Side-chain changes in a nanobody modelled against a Flavobacterium lipocalin-like protein

The target was a lipocalin-like domain-containing protein from Flavobacterium, possibly a single domain of it: MKKMKFVLLAAAGCLVLACDDERTTGNHDITGTYNLTAFNAPRAVDYDEDGVSSINLMEESRCFDDSRITINRDGTYILEENFISIQGTISFCDARVTKGTWTRSENSLTTTSDLDNDIVVNHYVFKTGNGMSGNTMTMITPNTSFPVRDGSGNPQSSSGTVGVTYTENPDNSY

The starting binder was a nanobody (VHH): DVQLQESGGGLVQAGGSLRLSCAASGSISDADSVGWWRQAPGKEREFVARIYRYGLIFLADSVKGRFTISIDSAENTLALQMNRLKPEDTAVYYCFARYDLSYWGQGTQVTVSS

A model of the two together, with the target as the first chain:
Amino acid sequence: MKKMKFVLLAAAGCLVLACDDERTTGNHDITGTYNLTAFNAPRAVDYDEDGVSSINLMEESRCFDDSRITINRDGTYILEENFISIQGTISFCDARVTKGTWTRSENSLTTTSDLDNDIVVNHYVFKTGNGMSGNTMTMITPNTSFPVRDGSGNPQSSSGTVGVTYTENPDNSY
Amino acid sequence: DVQLQESGGGLVQAGGSLRLSCAASGSISDADSVGWWRQAPGKEREFVARIYRYGLIFLADSVKGRFTISIDSAENTLALQMNRLKPEDTAVYYCFARYDLSYWGQGTQVTVSS
């Protein structure tokens, strides 16, 4: 009878400690490209001035289009953000890229930027999709700038709790 | 305080190439990032390409594989090599630099004819 080998392996239990549904292979379950599907302001904004306000600012501007996060098997990630930037009375579609490493614990994903001593740590709540929707990653950040317009239609920054959701693209799509 | 001046714009046939250059009065290597934006008539100014201080390059999806951004530290210039140009690339191209503040050039017209 093998007294210690299986007990030590079972005690290390990495497969058992992972959530044991059909997505039990750890990093493999979450790797891929996730597109931004929501940029939720703390209140509805009519930024495109069409008379319809939305909490999801992706409905108010195309500047957010093509924002995405890519989670790689080698432990690295790339975040490509497209957003509205306001400088004085001018707004424009701006973009930035952030790279670094990621780790996972149960239903959370943590990204750490490793650029030039500017360490940025972000925490996402990961949710497994069902057969009708892809996996998602959501980050909710207080005291974050979001675009609004004043009474004259000029772009302005406001501050509040912003929620962003990235939704998985299927890895097997063309 | 920082002044940026673009050059190299012009008229080119579709499929052609142009190289834009941007001269800066301040050291480009001291900026947090430098890059190119463009604005077509009736559209918002949009991101094209950016280099961060430590060499990280980011390009808009619409130009990946066609455009290359580079810095010549000796000449203190930023360049944008534009290959396989399309009519949709027609715009005023602006040089951009971010230090404590953001600075824009005056723009150079690029026109791509079919």
């Amino acid at each position: 009878m093998k007294k210690m080998k299986f007990v030590l392996l079972a005690a290390a239990g990495c497969l058992v400690l992972a959530c044991d549904d059909e997505r039990t292979t750890g990093n493999h379950d979450i790797t891929g490209t996730y597109n931004l599907t929501a940029f939720n302001a703390p209140r509805a904004v009519d930024y495109d001035e069409d008379g319809v306000s939305s909490i999801n600012l992706m409905e108010e501007s195309r500047c957010f289009d093509d924002s995405r996060i890519t989670i790689n098997r080698d432990g690295t990630y790339i975040l490509e953000e497209n957003f509205i930037s306001i400088q004085g009375t001018i707004s424009f579609c701006d973009a930035r890229v952030t790279k670094g490493t990621w780790t996972r614990s149960e239903n959370s994903l943590t990204t750490t930027s490793d650029l030039d001593n500017d360490i940025v740590v972000n925490h996402y709540v990961f949710k497994t999709g069902n057969g009708m929707s892809g996996n998602t990653m959501t980050m909710i950040t207080p005291n974050t700038s979001f675009p609004v317009r004043d009474g004259s239609g000029n772009p302005q920054s406001s501050s509040g709790t912003v929620g962003v959701t990235y939704t998985e693209n299927p890895d097997n799509s063309y | 305080d920082v002044q940026l001046q673009e050059s190299g714009g012009g008229l080119v046939q579709a499929g052609g190439s142009l190289r834009l250059s941007c001269a800066a009065s301040g050291s480009i290597s001291d900026a947090d990032s430098v890059g190119w934006w463009r604005q077509a008539p009736g559209k918002e100014r949009e991101f094209v390409a950016r280099i961060y201080r430590y060499g990280l390059i980011f390009l808009a999806d619409s130009v990946k594989g066609r455009f290359t951004i580079s810095i010549d530290s000796a000449e203190n210039t930023l360049a944008l090599q534009m290959n396989r140009l399309k009519p949709e690339d027609t715009a005023v191209y602006y040089c951009f630099a971010r230090y404590d503040l953001s600075y824009w050039g005056q723009g150079t017209q690029v026109t791509v004819s079919s």

Residues are numbered sequentially along each chain, not by an antibody scheme. The site centred on the target strand from Ser91 to Val97. The binder's framework residues Trp37 and Arg45 hydrogen-bonded to the backbone of target Cys93, while its Asp61 and Lys64 formed salt bridges with target Arg68 and Glu80, respectively. CDR2 covered target Asp94 to Val97 and reached Asp116, and CDR3 lay beside target Gln87.

Every structure and binding outcome here came from computation, not experiment. Each trial changed the best design so far, called the parent sequence, and was compared with it.

1. The first trial combined p.Arg53Tyr, p.Leu56Asn and p.Phe58Met in CDR2. Arg53 had no steady contact, Leu56 packed against target Val97 and Lys99, and Phe58 against target Glu80, Ala95, Arg96 and Val97. The resulting binder was predicted to grip less firmly than the parent sequence and was set aside. It had no reliable pose. A polar amide and a flexible chain may have covered this patch less well than leucine and a flat ring, though the changes were not separated.

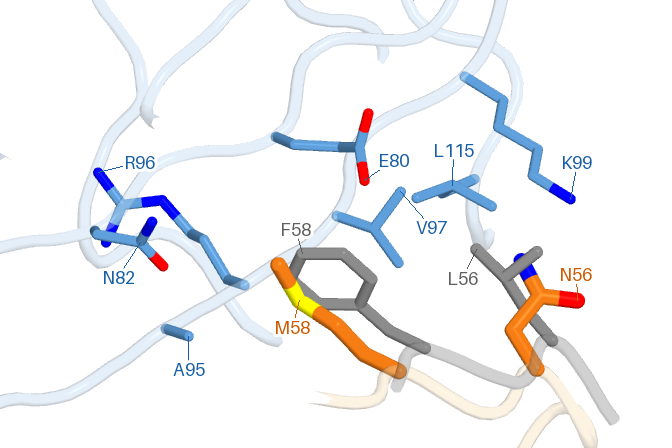
Binder p.Phe58Met and p.Leu56Asn near target Glu80, Ala95 to Val97 and Lys99, with old side chains gray, new ones orange and target residues blue. Only one of the repeated predictions is pictured each time, with dashes for its possible hydrogen bonds; the discussion ignores those that don't recur across predictions.

2. In CDR3, p.Ser102His replaced a serine whose backbone hydrogen-bonded to target Gln87. The change was computed to be strongly unfavorable for binding and was not kept. The variant could not be placed with confidence. Since a backbone bond can survive a change of side chain, the contacts offered no explanation.

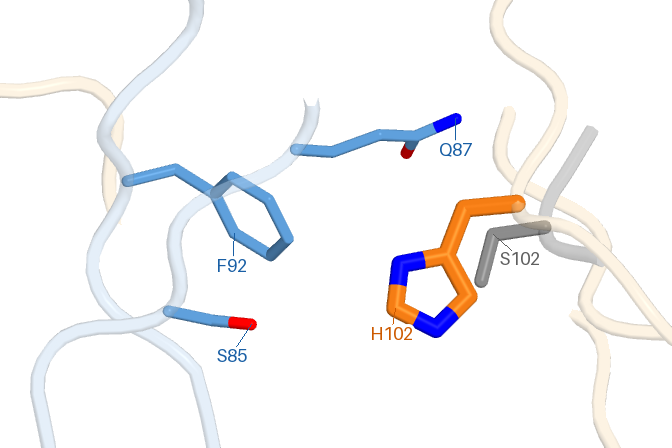
Binder p.Ser102His beside target Ser85, Gln87 and Phe92.

3. Next came p.Tyr52Phe, p.Tyr54Trp and p.Ser102Val. In CDR2, Tyr52 rested on target Arg96 and Tyr54 on target Asp116, while Ser102 bonded to target Gln87. This variant was dropped, being predicted to bind far worse. No dependable complex emerged. Both tyrosine hydroxyls had gone and a branched side chain had entered CDR3, any of which could have mattered.

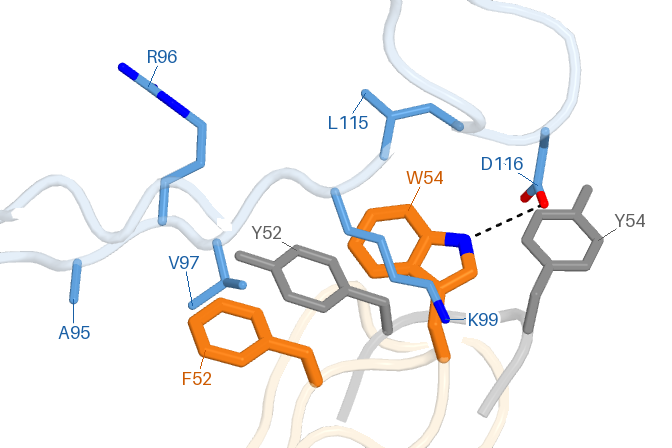
Binder p.Tyr52Phe and p.Tyr54Trp near target Arg96, Val97 and Asp116.

4. The same positions, facing target Arg96, Asp116 and Gln87, received p.Tyr52Arg, p.Tyr54Trp and p.Ser102Arg. In their presence, modelled binding appeared greatly diminished, and the parent sequence stood. The pose was uncertain. Binder Arg52 might have been repelled by target Arg96, although the preceding trial had fared similarly without added charge.

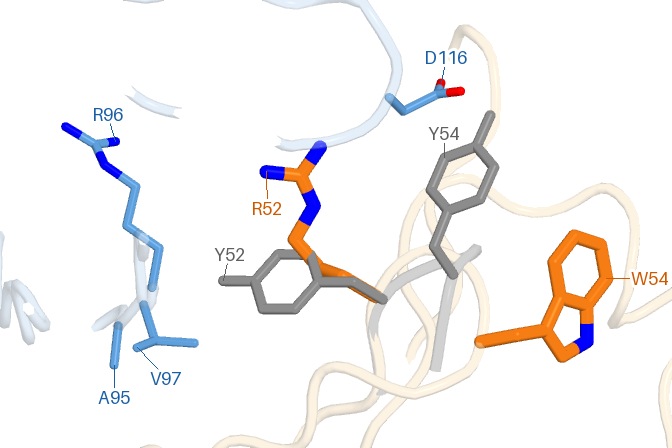
Binder p.Tyr52Arg and p.Tyr54Trp laid onto the parent pose, near target Arg96 and Asp116.

5. The changes p.Arg50Glu, p.Tyr52Glu and p.Phe58Gly all fell in CDR2. Arg50 formed a salt bridge with target Asp94 and a hydrogen bond to the backbone of Ala95, and the two rings lay along the same target strand. This yielded a binder expected to hold far less firmly, which was discarded. No convincing pose was found. Plausibly, Glu50 opposed the charge of target Asp94 while removal of the rings left the strand uncovered.

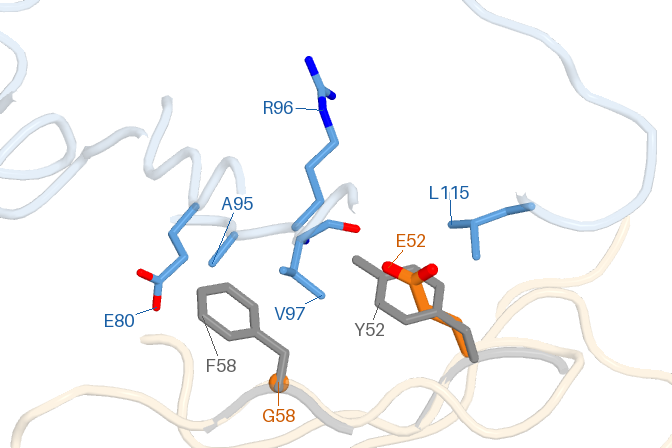
Binder p.Phe58Gly and p.Tyr52Glu laid onto the parent pose, near target Glu80 and Ala95 to Val97.

6. Here p.Arg50Glu accompanied p.Arg53Val and p.Tyr54Glu, replacing the partner of target Asp94, an arginine without steady contact and the ring on target Asp116. The set was predicted to be highly unfavorable and was not retained. Its placement was unresolved. Each glutamate would have faced a target aspartate in the parent pose, making repulsion a reasonable inference.

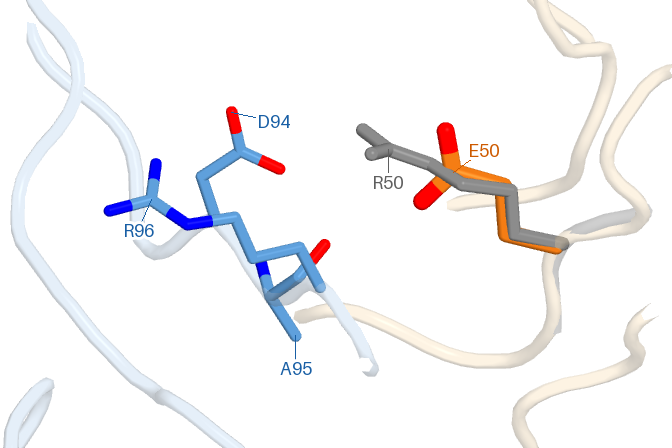
Binder p.Arg50Glu laid onto the parent pose, beside target Asp94, Ala95 and Arg96.

7. This trial joined p.Arg50Leu, p.Tyr52Trp and p.Ser102His, at positions contacting target Asp94 and Ala95, Arg96, and Gln87, respectively. The variant was computed to bind much worse and was dropped, again without a trustworthy pose. Leucine could not supply the arginine's salt bridge, but p.Ser102His alone had already produced a loss of similar size, so the cause remained open.

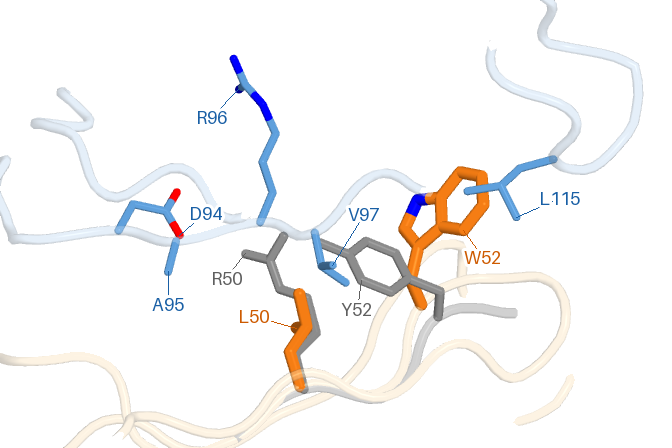
Binder p.Tyr52Trp and p.Arg50Leu laid onto the parent pose, along target Asp94 to Val97.

8. The single change p.Leu56His altered the CDR2 residue lying against target Val97 and Lys99. With it, predicted binding appeared sharply diminished, and it was not adopted. The model gave no assured arrangement. Together with the earlier asparagine variant, this suggested that polar side chains suited the nonpolar surface of target Val97 poorly.

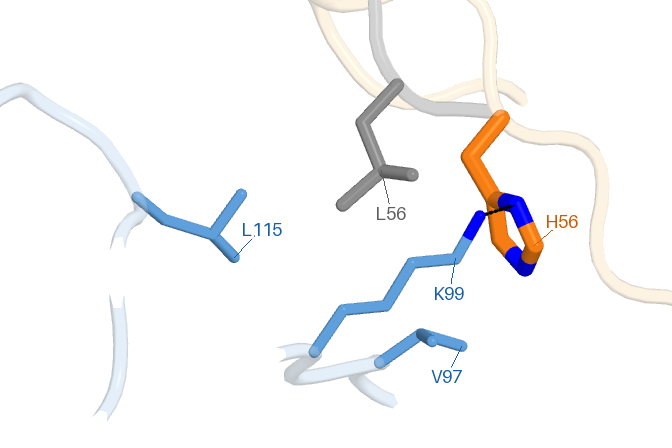
Binder p.Leu56His near target Val97, Lys99 and Leu115.

9. Tried alone, p.Tyr54Glu replaced the ring that packed on target Asp116. It gave a binder expected to grip less firmly, leaving the parent sequence in place. The pose was again in doubt. Lost aromatic packing would fit this result, as would repulsion between neighbouring carboxylates.

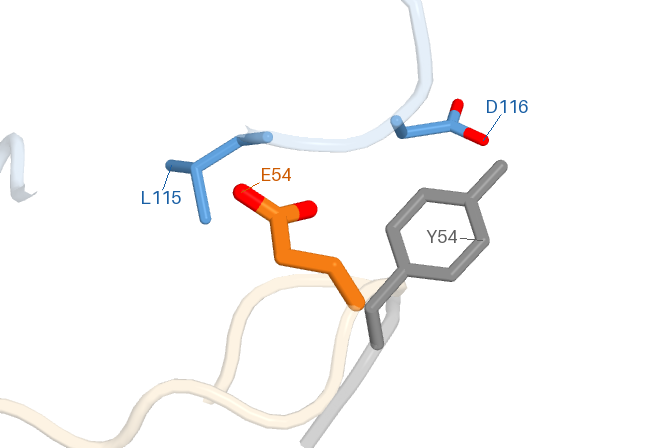
Binder p.Tyr54Glu laid onto the parent pose, beside target Leu115 and Asp116.

10. In CDR3, p.Leu101Asp replaced a leucine with no steady target contact. The change was predicted to be favorable for binding and entered the parent sequence. Asp101 made no steady contact either, so the contacts did not explain the gain. An effect on the loop's shape or solvent exposure was possible.

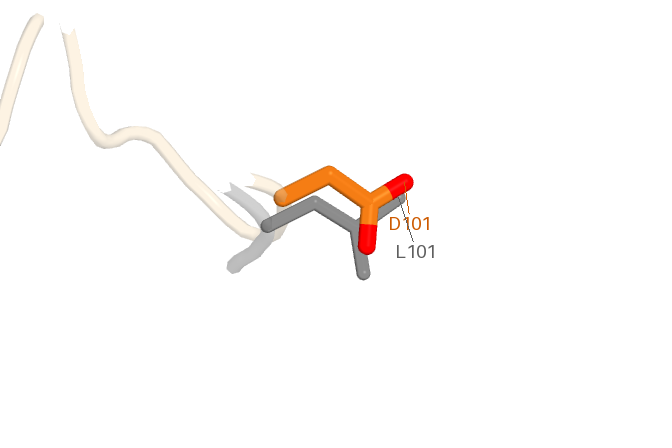
Binder p.Leu101Asp, with no target residue close enough to be drawn.

11. The changes p.Arg50Ser, p.Phe58Tyr and p.Ser102Gly replaced the salt-bridge partner of target Asp94, the ring spanning target Glu80 and Ala95 to Val97, and the serine bonded to target Gln87. The variant was modelled as binding worse and was dropped. Ser50 had no steady contact and Tyr58 only grazed target Glu80, though Gly102 kept the backbone bond. The pose shifted, bringing binder Tyr52, Arg53 and Tyr54 onto target Ala95, Leu115 and Val97, respectively. Binder Trp37, Arg45 and Phe47 lost their hydrogen bonds to target Cys93, for which the new packing apparently did not compensate.

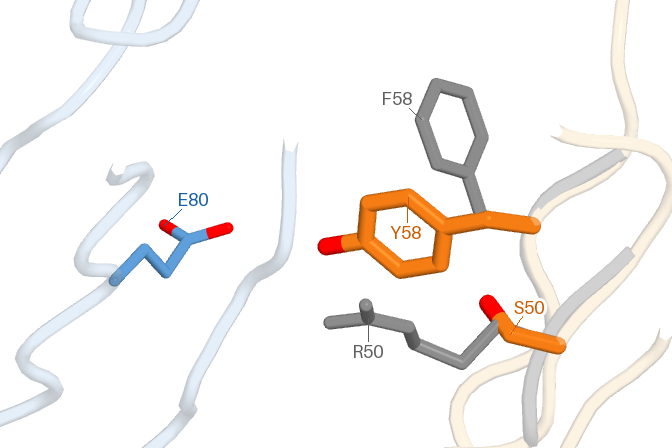
Binder p.Phe58Tyr and p.Arg50Ser near target Glu80, with the old binder laid onto the new pose.

12. This trial combined p.Ile57Ser in CDR2 with p.Arg98Tyr and p.Ser102His in CDR3. Ile57 had no steady contact, Arg98 only brushed target Asp94, and Ser102 bonded to target Gln87. In their presence, computed binding appeared enhanced, and all were carried forward. Ser57 and Tyr98 made no steady contact, while His102 kept the backbone bond and added packing on target Gln87 and Phe92. That packing may have helped, but histidine had fared badly in trials 2 and 7. Its value therefore seemed to depend on the surrounding sequence, now including Asp101, and no single change could be credited.

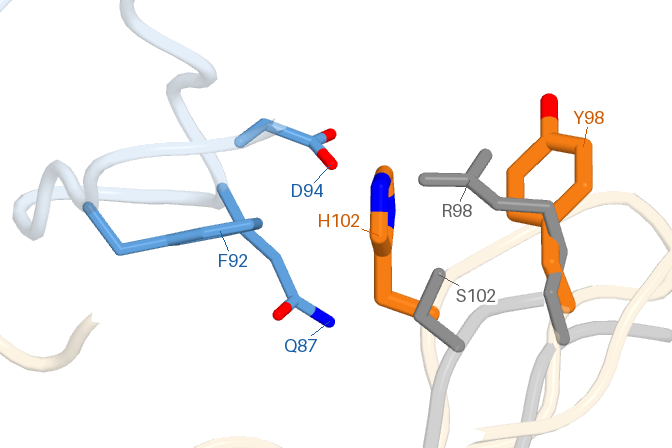
Binder p.Ser102His and p.Arg98Tyr near target Gln87, Phe92 and Asp94.

13. At the base of CDR3, p.Phe96Leu replaced a ring without steady target contact. The resulting binder was predicted to grip more firmly and became the parent sequence. Leu96 also lacked steady contact, but binder Asp101 gained a hydrogen bond to target Gln87, and binder Trp37 stopped packing on target Asp94. The smaller side chain may have let CDR3 settle differently.

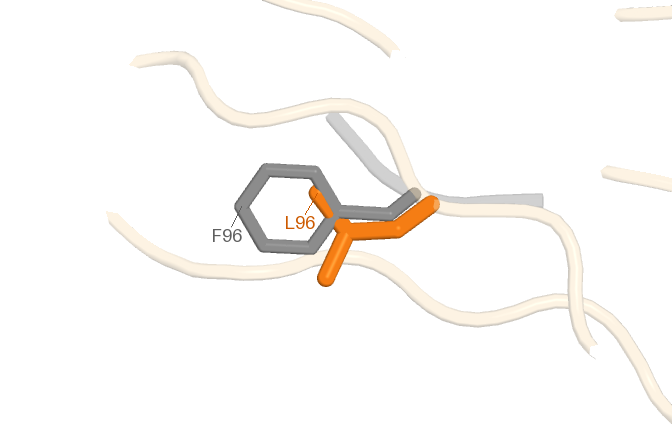
Binder p.Phe96Leu, with no target residue near enough to be shown.

14. In CDR2, p.Tyr52Lys, p.Leu56Ile and p.Phe58Trp were made together. All three old residues now packed on target Val97; Tyr52 also hydrogen-bonded to its backbone, and Phe58 still touched target Glu80, Ala95 and Arg96. The combination was computed to be very unfavorable and was set aside. No reliable pose remained. Although two changes were chemically conservative, the fit around target Val97 may have depended on exact shape.

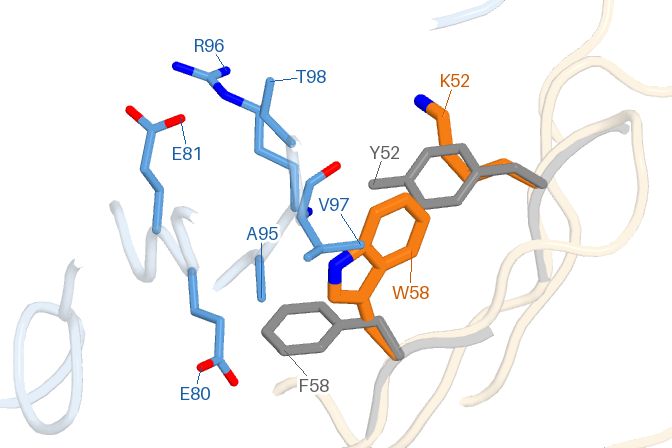
Binder p.Phe58Trp and p.Tyr52Lys laid onto the parent pose, near target Glu80 and Ala95 to Thr98.

15. The change p.His102Asp replaced the residue that packed on target Phe92 and bonded through its backbone to target Gln87. The variant was predicted to bind far worse and was dropped. Asp102 still hydrogen-bonded to and packed on target Gln87, but no longer lay against Phe92, and binder Asp101 lost its own bond to Gln87. In this version of the loop, a ring probably suited the aromatic neighbour better than another carboxylate.

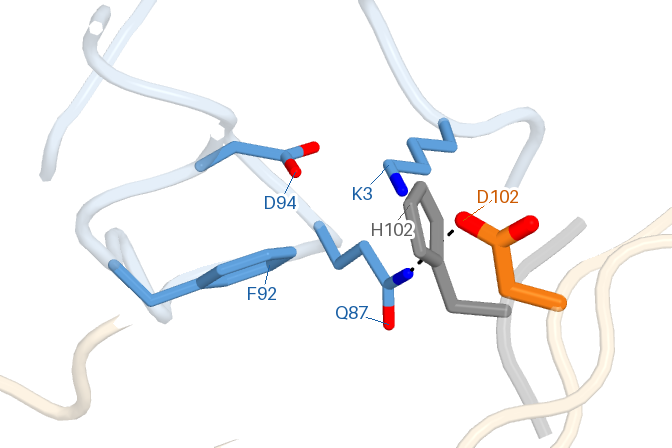
Binder p.His102Asp near target Gln87, Phe92 and Asp94.

16. With p.Tyr52His, a smaller ring replaced the tyrosine that packed on target Val97 and bonded to its backbone. Modelled binding appeared greatly diminished, so tyrosine was retained. His52 made no steady contact. Binder Tyr54 also left target Leu115 and Asp116, and binder Leu56 left Val97. This suggested that the tyrosine's reach and hydroxyl held this part of CDR2 against the target, consistent with the losses in every other variant at this position.

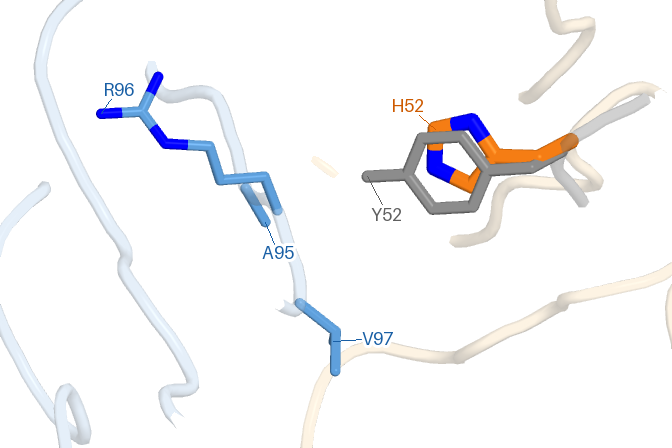
Binder p.Tyr52His beside target Ala95, Arg96 and Val97.

17. The change p.Asp101Gly removed the CDR3 side chain that hydrogen-bonded to target Gln87. It yielded a binder expected to grip about as firmly, and the parent sequence was kept. Gly101 had no steady contact. The bond thus seemed dispensable, and the gain in trial 10 may have owed more to removing leucine than to adding aspartate.

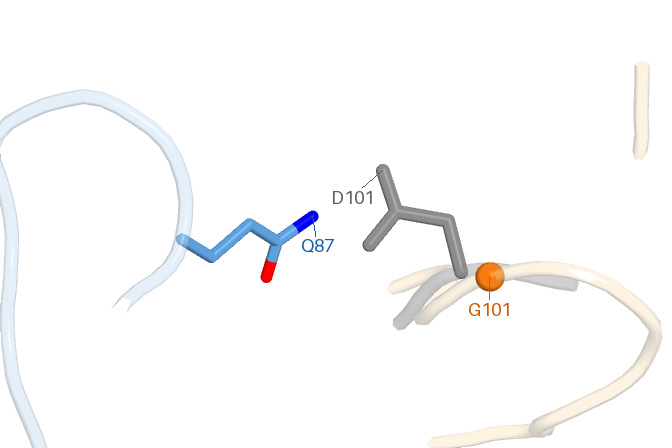
Binder p.Asp101Gly beside target Gln87.

The best design arose in trial 13 and carried p.Ile57Ser, p.Phe96Leu, p.Arg98Tyr, p.Leu101Asp and p.Ser102His. It was predicted to bind far better than the starting nanobody, with a confidently modelled interface.

Its sequence was: DVQLQESGGGLVQAGGSLRLSCAASGSISDADSVGWWRQAPGKEREFVARIYRYGLSFLADSVKGRFTISIDSAENTLALQMNRLKPEDTAVYYCLAYYDDHYWGQGTQVTVSS

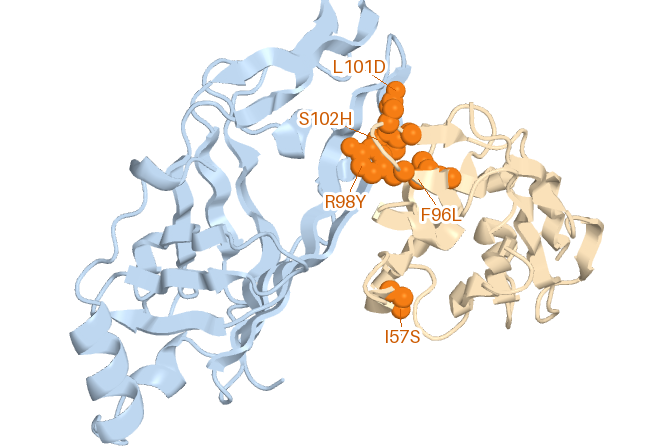
The final complex, with the target pale blue, the binder pale orange and the side chains that differ from the start as orange spheres.

The predictions favored a binder that held the backbone of target Cys93 through framework Trp37, Arg45 and Phe47, with Trp104 against target Gln87 and Phe92. In CDR2 they favored arginine at 50 for target Asp94, tyrosine at 52 and leucine at 56 for Val97, tyrosine at 54 for Leu115 and Asp116, and phenylalanine at 58 across the strand. The evidence for binder positions 50 and 58 came only from combined changes. Histidine at 102 suited target Phe92, but only alongside the other retained changes, and position 101 accepted aspartate or glycine. The predictions disfavored acidic residues facing target Asp94 or Asp116, aspartate at binder position 102, and histidine at binder positions 52 or 56. Gains came instead from changes in or including CDR3, with the contacting residues of CDR2 left intact.